# Side-chain changes in a minibinder against an Imm33 domain protein

The starting design was a helical minibinder of 94 residues, set against an Imm33 domain-containing immunity protein from Actinomycetes. Every structure here was predicted, and every verdict on binding was computed from those models rather than measured.

Target sequence: MSQYVEFIPKAGAAMTTHNVLNGAGRIKWMLRVPPKAPADNGWRIFSEIDTSEYLADTNNFEIVDYNELCGMEPALIGIWDLPIGSDLQMVIDEDGKHIFDTPTGRKIPLEEQYIPPQFRQ

Starting binder: DKAERELLRLIATWLELAKKFLEKAEKGKDIPEKELKDMERDTLFVDLNIRVYARLVKRRGKEVSPRTKRIIEIVDKIIDRVLDVAYTLLAAKQ

Computed backbone of the complex, before any changes:
């Protein structure tokens, strides 16, 4: 059994694409919409290769456990508690992975990012 | 507006599926878990398209027309009800 890690207590589920889940594309765009169900945390996660046409087909989407996504891409841990309406881009450079606010281009500093309980002081 | 027409077509198609789903639920029919999960996904997909459309319009420096905004508000409430039913029935299968 693949080891499931609960980075975030009660993190719920997000909607993402098959390109993210099967590793065909790196996660690039993360949007948080108002949650529509108790388990839905509102996160919608897209890969760098997801075209407009691909995203127009419901069959390319899946609802998945958020902690499972965090295990695939740890950067998703840090964005966990950013507010509804967040519209983010992940950019990778020589210094690592960085999260930017899409509308303003502002980098989201580490101080504003979520830290799992087991890694706090 | 092409993006608006595509959104309204998506909503119309989904409403037909949602109606059939709710009729099954009202009649007490056993709905397979896959069908419940497909309805959940399809309903969240409609919600996503509404949010993306609204963001697109705003990025173009415009506002969603009053008519479309009213349609979206009504659809948003229907989405909530469909999901309530889907989650209630999914919970009953545990």
């Amino acid at each position: 059994m693949s080891q499931y890690v609960e980075f975030i207590p009660k993190a719920g589920a997000a909607m993402t694409t098959h390109n993210v889940l099967n590793g065909a594309g790196r996660i690039k765009w993360m949007l948080r919409v108002p949650p529509k169900a108790p388990a839905d945390n509102g996160w919608r996660i897209f890969s760098e290769i997801d075209t407009s046409e691909y995203l127009a087909d419901t069959n390319n989407f899946e609802i998945v456990d958020y902690n499972e996504l965090c295990g695939m891409e740890p950067a998703l841990i840090g964005i966990w508690d950013l507010p509804i309406g967040s519209d983010l881009q992940m950019v990778i450079d020589e210094d690592g992975k960085h999260i930017f606010d899409t509308p303003t281009g502002r980098k989201i500093p580490l101080e504003e990012q979520y830290i799992p309980p087991q890694f706090r002081q | 507006d092409k993006a608006e027409r595509e959104l309204l077509r998506l909503i119309a198609t989904w409403l037909e599926l949602a109606k059939k789903f709710l009729e099954k639920a009202e009649k007490g029919k056993d709905i397979p878990e896959k069908e419940l999960k497909d309805m959940e996904r399809d309903t969240l997909f409609v919600d996503l398209n509404i949010r993306v459309y609204a963001r697109l319009v705003k990025r173009r420096g415009k506002e969603v027309s009053p008519r479309t905004k009213r349609i979206i508000e009504i659809v948003d409430k229907i989405i909530d009800r469909v999901l309530d039913v889907a989650y209630t029935l999914l919970a009953a299968k545990q």

Binder helix 2 lay across the target's strands and neighbouring loops, with Leu44, Phe45 and Leu48 in the middle of the interface. Helix 3 ran beside the target loop carrying Lys36. Each mutant was built from and compared with the best design at that point, called the template.

## p.Ile79Val

Binder Ile79, in helix 3, only grazed target Lys36. With valine the modelled interface deteriorated, and no reliable bound arrangement emerged. Losing a methyl group may have loosened the binder's own packing.

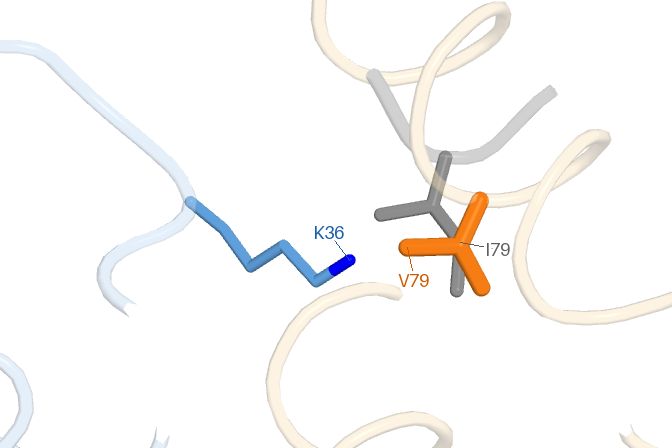
The p.Ile79Val site, with the old side chain in gray, the new one in orange and target Lys36 in blue. The close-ups each come from a single predicted structure, whose polar contacts are dashed; the text counts only contacts that most of the models share.

## p.Glu6Phe

Binder Glu6, in helix 1, had no consistent target partner. This mutant was a far better predicted binder and became the template. Phe6 rested against target Ala56, probably extending the nonpolar interface.

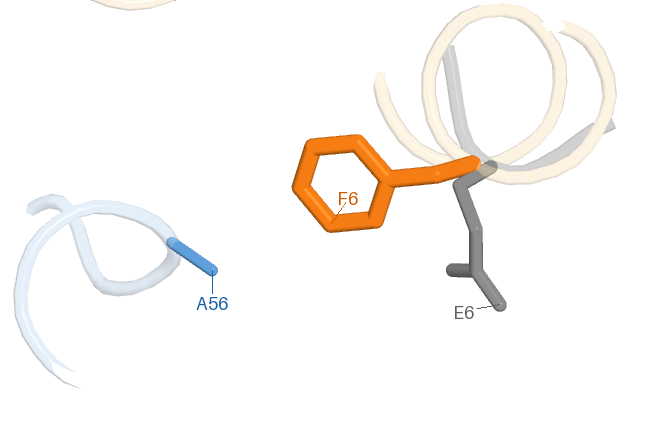
The p.Glu6Phe change beside target Ala56.

## p.Asp76Asn

Binder Asp76, in helix 3, formed a salt bridge with target Lys36. Asparagine was predicted to destabilize the complex greatly, leaving its geometry uncertain. The amide is similar in size but neutral, which points to the lost charge.

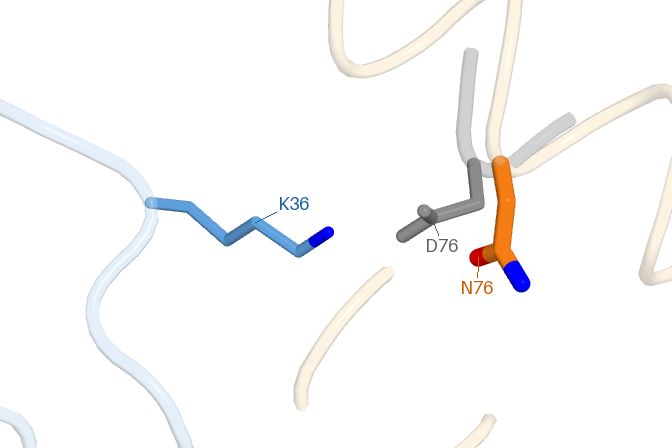
The p.Asp76Asn change beside target Lys36.

## p.Arg51Leu

Binder Arg51, in helix 2, lay against target Val33 and Pro34, near the like charge of Lys36. The mutant was expected to be a much weaker binder and could not be placed confidently. Removing the repulsion was apparently not enough, and branched leucine may have fitted this loop poorly.

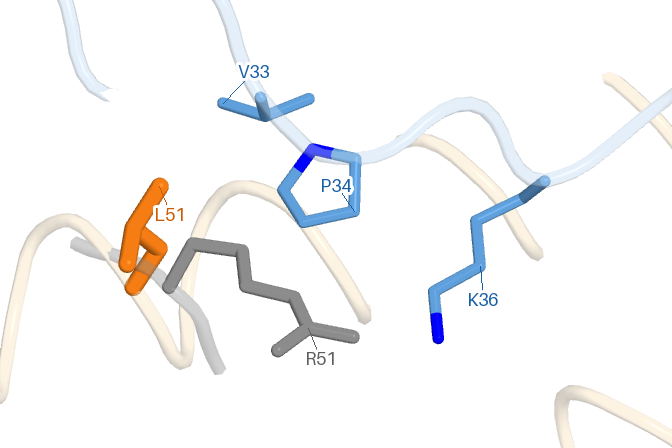
The p.Arg51Leu change with target Val33, Pro34 and Lys36.

## p.Leu48Lys/p.Arg55Ile

In binder helix 2, Leu48 contacted target Arg44, Phe46 and Phe61. Binder Arg55 touched target Leu31, hydrogen-bonded to the Gly85 backbone and paired with Asp87. The modelled interface deteriorated sharply, with no dependable pose. Burying a charge near target Arg44 or losing the salt bridge could each explain this.

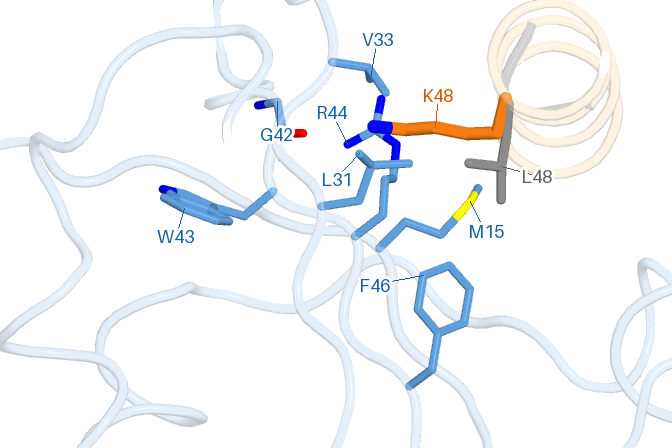
The p.Leu48Lys change overlaid on the template's pose, near target Met15, Leu31, Arg44 and Phe46.

## p.Leu48Phe

Here binder Leu48 changed alone, at its site against target Arg44, Phe46 and Phe61. The result was a far poorer predicted binder of uncertain placement. Since phenylalanine is also hydrophobic, size or shape was the likely problem.

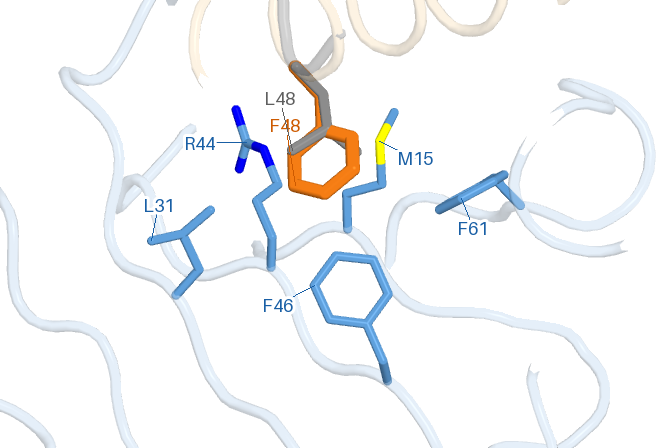
The p.Leu48Phe change overlaid on the template's pose, among target Met15, Leu31, Arg44, Phe46 and Phe61.

## p.Arg41Asn

Binder Arg41, in helix 2, hydrogen-bonded to target Thr58 and Asn59. The change was predicted to destabilize the complex severely, and no convincing pose remained. Asparagine can form hydrogen bonds but may have lacked the reach.

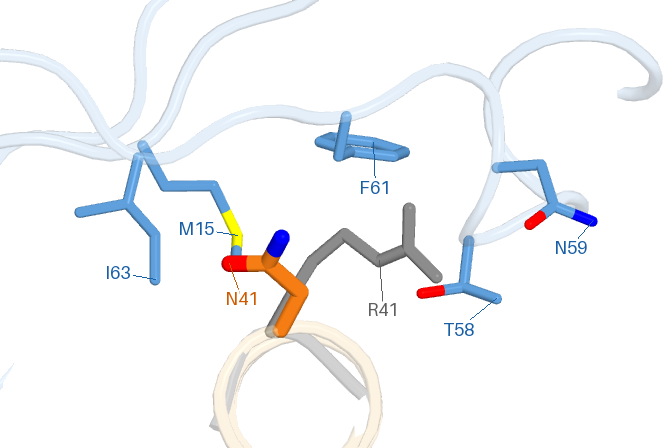
The p.Arg41Asn change overlaid on the template's pose, near target Thr58, Asn59, Phe61 and Ile63.

## p.Arg41Glu/p.Arg59Ser

This pair replaced binder Arg41, the partner of target Thr58 and Asn59, and binder Arg59, further along helix 2 with no lasting contact. A much weaker binder was expected, and its position was unresolved. Glutamate cannot donate arginine's hydrogen bonds, though either change could have been responsible.

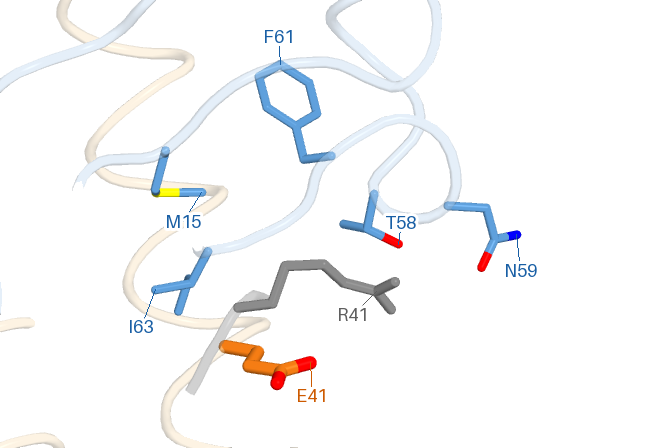
The p.Arg41Glu change with target Met15, Thr58, Asn59, Phe61 and Ile63.

## p.Arg59Met

Binder Arg59, lacking a regular target partner, was next changed alone. The modelled interface deteriorated greatly and gave no trustworthy pose. The template's contacts did not explain this.

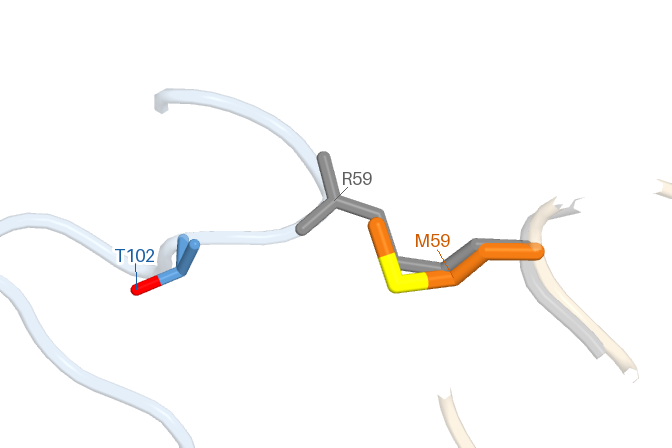
The p.Arg59Met change overlaid on the template's pose, near target Thr102.

## p.Arg55Lys/p.Asp76Thr

Binder Arg55 engaged target Leu31, Gly85 and Asp87, while binder Asp76 paired with target Lys36. The mutant was a far poorer predicted binder, without a settled pose. Lysine lacks arginine's broad hydrogen-bonding group and threonine has no charge, so either site may have suffered.

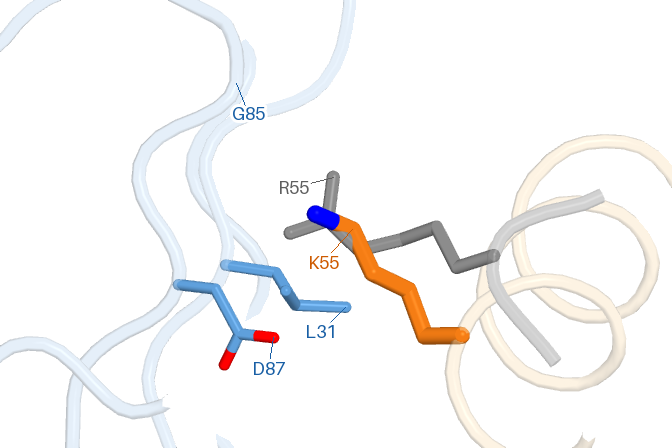
The p.Arg55Lys change with target Leu31, Gly85 and Asp87.

## p.Asp80Tyr/p.Tyr87Trp

In binder helix 3, Asp80 formed a salt bridge with target Lys36, and Tyr87 lay against target Ala37 and Pro38. Together the changes were predicted to destabilize the complex heavily, leaving no reliable contacts to inspect. Lost charge pairing and added bulk were both plausible causes.

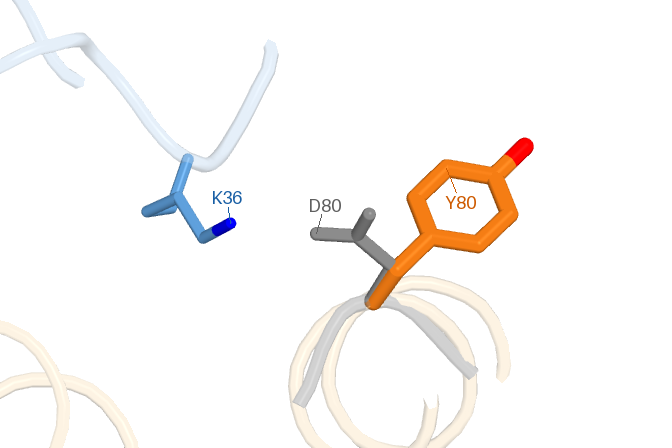
The p.Asp80Tyr change overlaid on the template's pose, beside target Lys36.

## p.Asp76Glu/p.Leu83Phe

Binder Asp76 and Leu83 both met target Lys36, through charge and packing respectively. This mutant was expected to be a much weaker binder, and its docking was uncertain. Both changes kept the general chemistry but added size, possibly crowding the lysine.

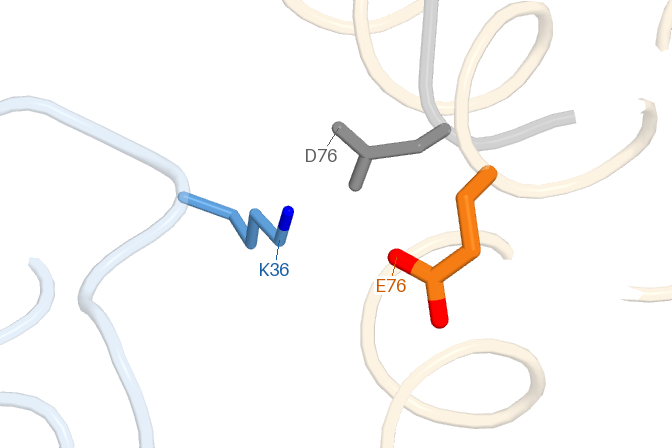
The p.Asp76Glu change beside target Lys36.

## p.Glu40Ile

Binder Glu40, in helix 2, sat against target Ile63. The modelled interface improved greatly, making this the template. Ile40 kept that contact, and binder Leu48 gained one with target Met15. Removing a carboxylate from beside a hydrophobic side chain probably lowered the cost of shedding water.

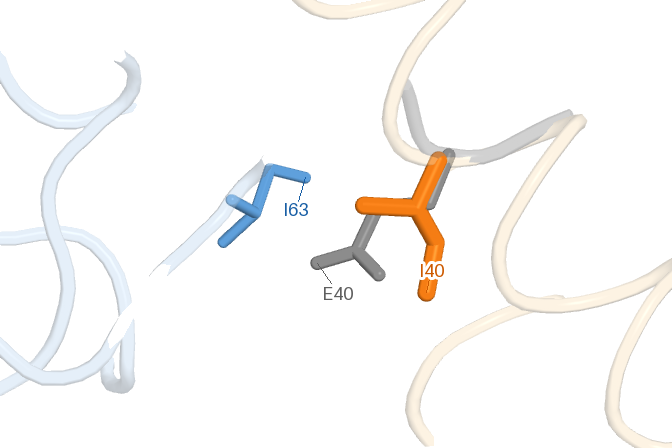
The p.Glu40Ile change beside target Ile63.

## p.Val52Gln

Binder Val52, in helix 2, brushed target Leu31. Predicted binding was essentially unchanged, so the template stayed. Gln52 skimmed target Trp29 and Leu31, while binder Leu48 lost contact with target Phe61 and binder Arg55 with target Leu31. The position seemed peripheral enough to tolerate a polar group.

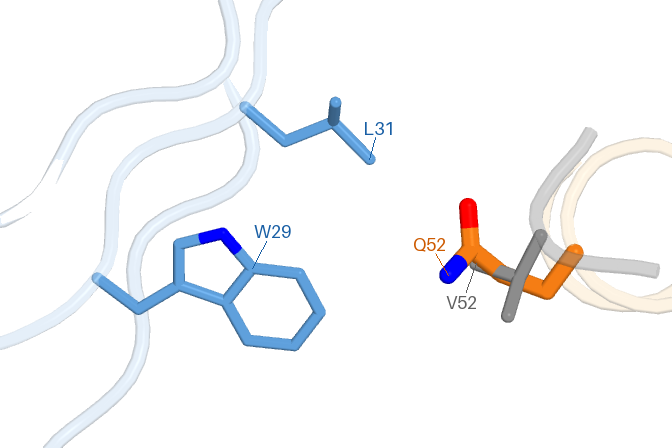
The p.Val52Gln change with target Trp29 and Leu31.

## p.Ile40Ala/p.Arg51Tyr

Binder Ile40 contacted target Ile63, and binder Arg51 still lay on target Val33 and Pro34, close to Lys36. The pair gave a better predicted binder and was carried forward as the template.

Ala40 scarcely reached target Ile63, but binder Arg41 now touched it. Tyr51 kept the Val33 and Pro34 contacts without a positive charge. Binder Arg55 regained its hydrogen bond to the target Gly85 backbone and lost contact with Leu31. Relief of repulsion may have helped, but neither change was tested alone, and neutral leucine at 51 had fared badly on an earlier template.

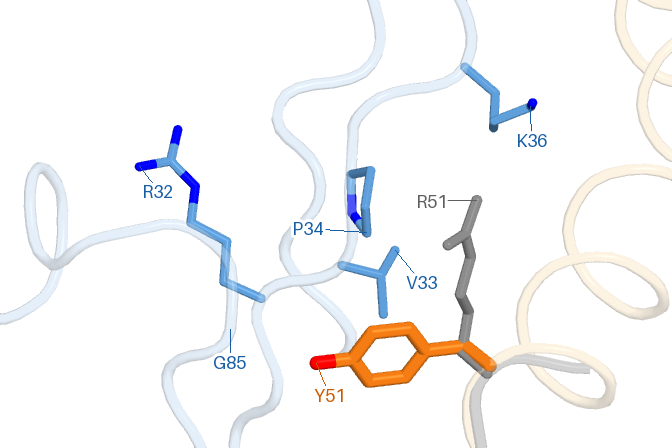
The p.Arg51Tyr change with target Arg32, Val33, Pro34, Lys36 and Gly85.

## p.Tyr51Phe

Binder Tyr51 covered target Val33 and Pro34. Without its hydroxyl the modelled interface held about level, and the template was kept. Phe51 retained both contacts and added target Leu31, while binder Arg41 lost its packing against target Thr58. The hydroxyl appeared dispensable.

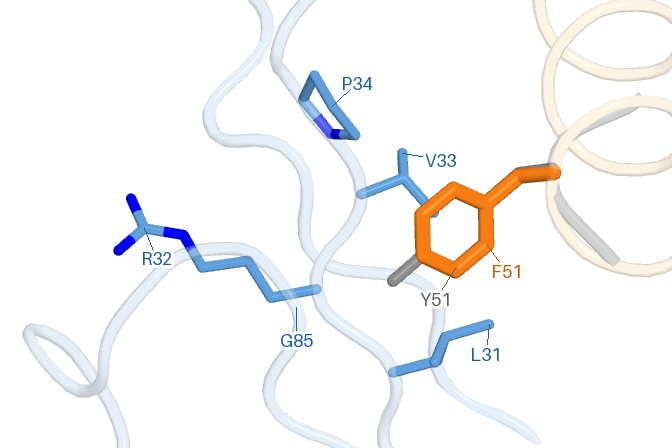
The p.Tyr51Phe change with target Leu31, Arg32, Val33, Pro34 and Gly85.

## p.Asp42Glu/p.Leu44Phe

In binder helix 2, Asp42 hydrogen-bonded to target Thr58, and Leu44 nestled among target Met15, Lys36 and Ile63. The combination was predicted to destabilize the complex. Glu42 touched Thr58 without the hydrogen bond, and Phe44 added target Asp40 to leucine's contacts. Binder Arg41 lost target Thr58 and Ile63, and binder Arg55 lost its bond to target Gly85. Either larger side chain may have nudged the helix.

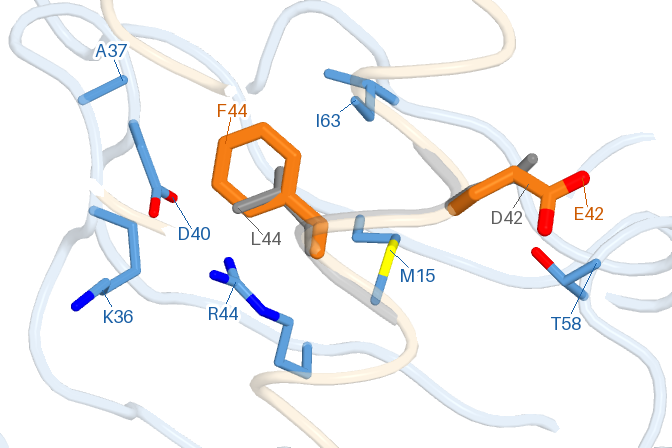
The p.Asp42Glu/p.Leu44Phe changes near target Met15, Lys36, Asp40, Thr58 and Ile63.

## p.Leu44Ser

Binder Leu44, between target Met15, Lys36 and Ile63, was then changed alone. The mutant was expected to be a weaker binder. Ser44 reached only Met15, and binder Arg55 lost its bond to target Gly85. A small polar residue probably left this patch underfilled.

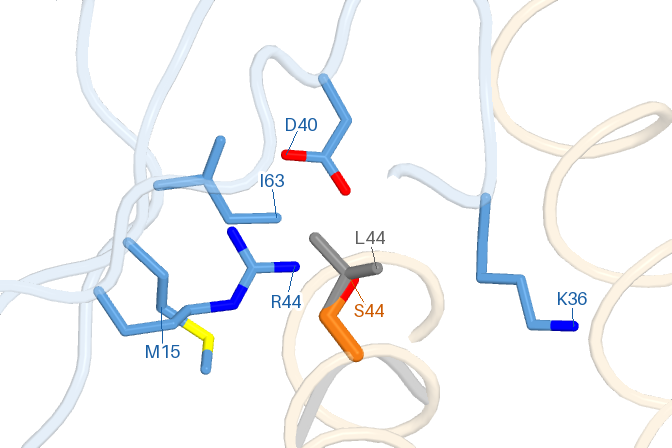
The p.Leu44Ser change with target Met15, Lys36, Asp40, Arg44 and Ile63.

## p.Tyr51Gln

Glutamine replaced the binder ring lying on target Val33 and Pro34. Predicted binding hardly moved, and the template remained. Gln51 touched only Val33, while binder Arg55 recovered contact with target Leu31. An aromatic ring therefore seemed unnecessary here.

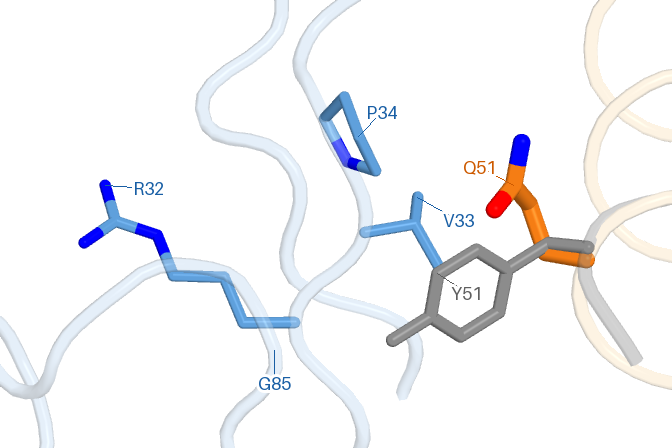
The p.Tyr51Gln change with target Arg32, Val33, Pro34 and Gly85.

## The resulting design and the target's preferences

The best design was p.Glu6Phe/p.Glu40Ala/p.Arg51Tyr relative to the start. It was a far better predicted binder than the starting design, with a confidently modelled interface.

Final binder: DKAERFLLRLIATWLELAKKFLEKAEKGKDIPEKELKDMARDTLFVDLNIYVYARLVKRRGKEVSPRTKRIIEIVDKIIDRVLDVAYTLLAAKQ

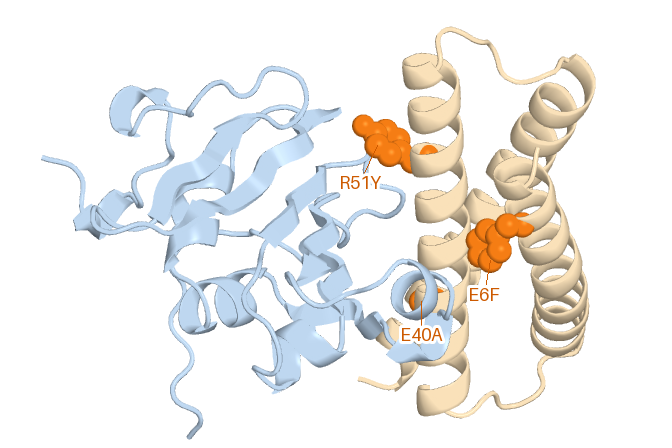
The final complex, with the target in pale blue, the binder in pale orange and side chains differing from the start as orange spheres.

The predictions favored a closely fitted hydrophobic centre on binder helix 2: Leu44 against target Met15, Lys36 and Ile63, and Leu48 against target Met15, Arg44, Phe46 and Phe61. Binder Phe45, never varied, covered target residues 55 to 58 and Phe61, while binder Phe6 added a useful contact with target Ala56.

Around that centre, they favored binder Asp76 and Asp80 paired with target Lys36, supported by binder Leu83 and Tyr87 along the same loop. Binder Arg41 and Asp42 met target Thr58. Binder Arg55 and Arg59 both formed salt bridges with target Asp87 in the final model, a possible reason for the earlier sensitivity of Arg59.

Binder position 40 did well with a nonpolar residue, either isoleucine or, alongside Tyr51, alanine. Position 51 accepted tyrosine, phenylalanine or glutamine about equally, although leucine fared poorly on an earlier template.

The predictions argued against shrinking binder Leu44 or Ile79, enlarging Leu48, neutralizing Asp76, or replacing Arg41 or Arg59. Evidence at binder positions 42, 55, 80, 83 and 87 came only from paired changes, so the case for keeping each of those residues was less direct.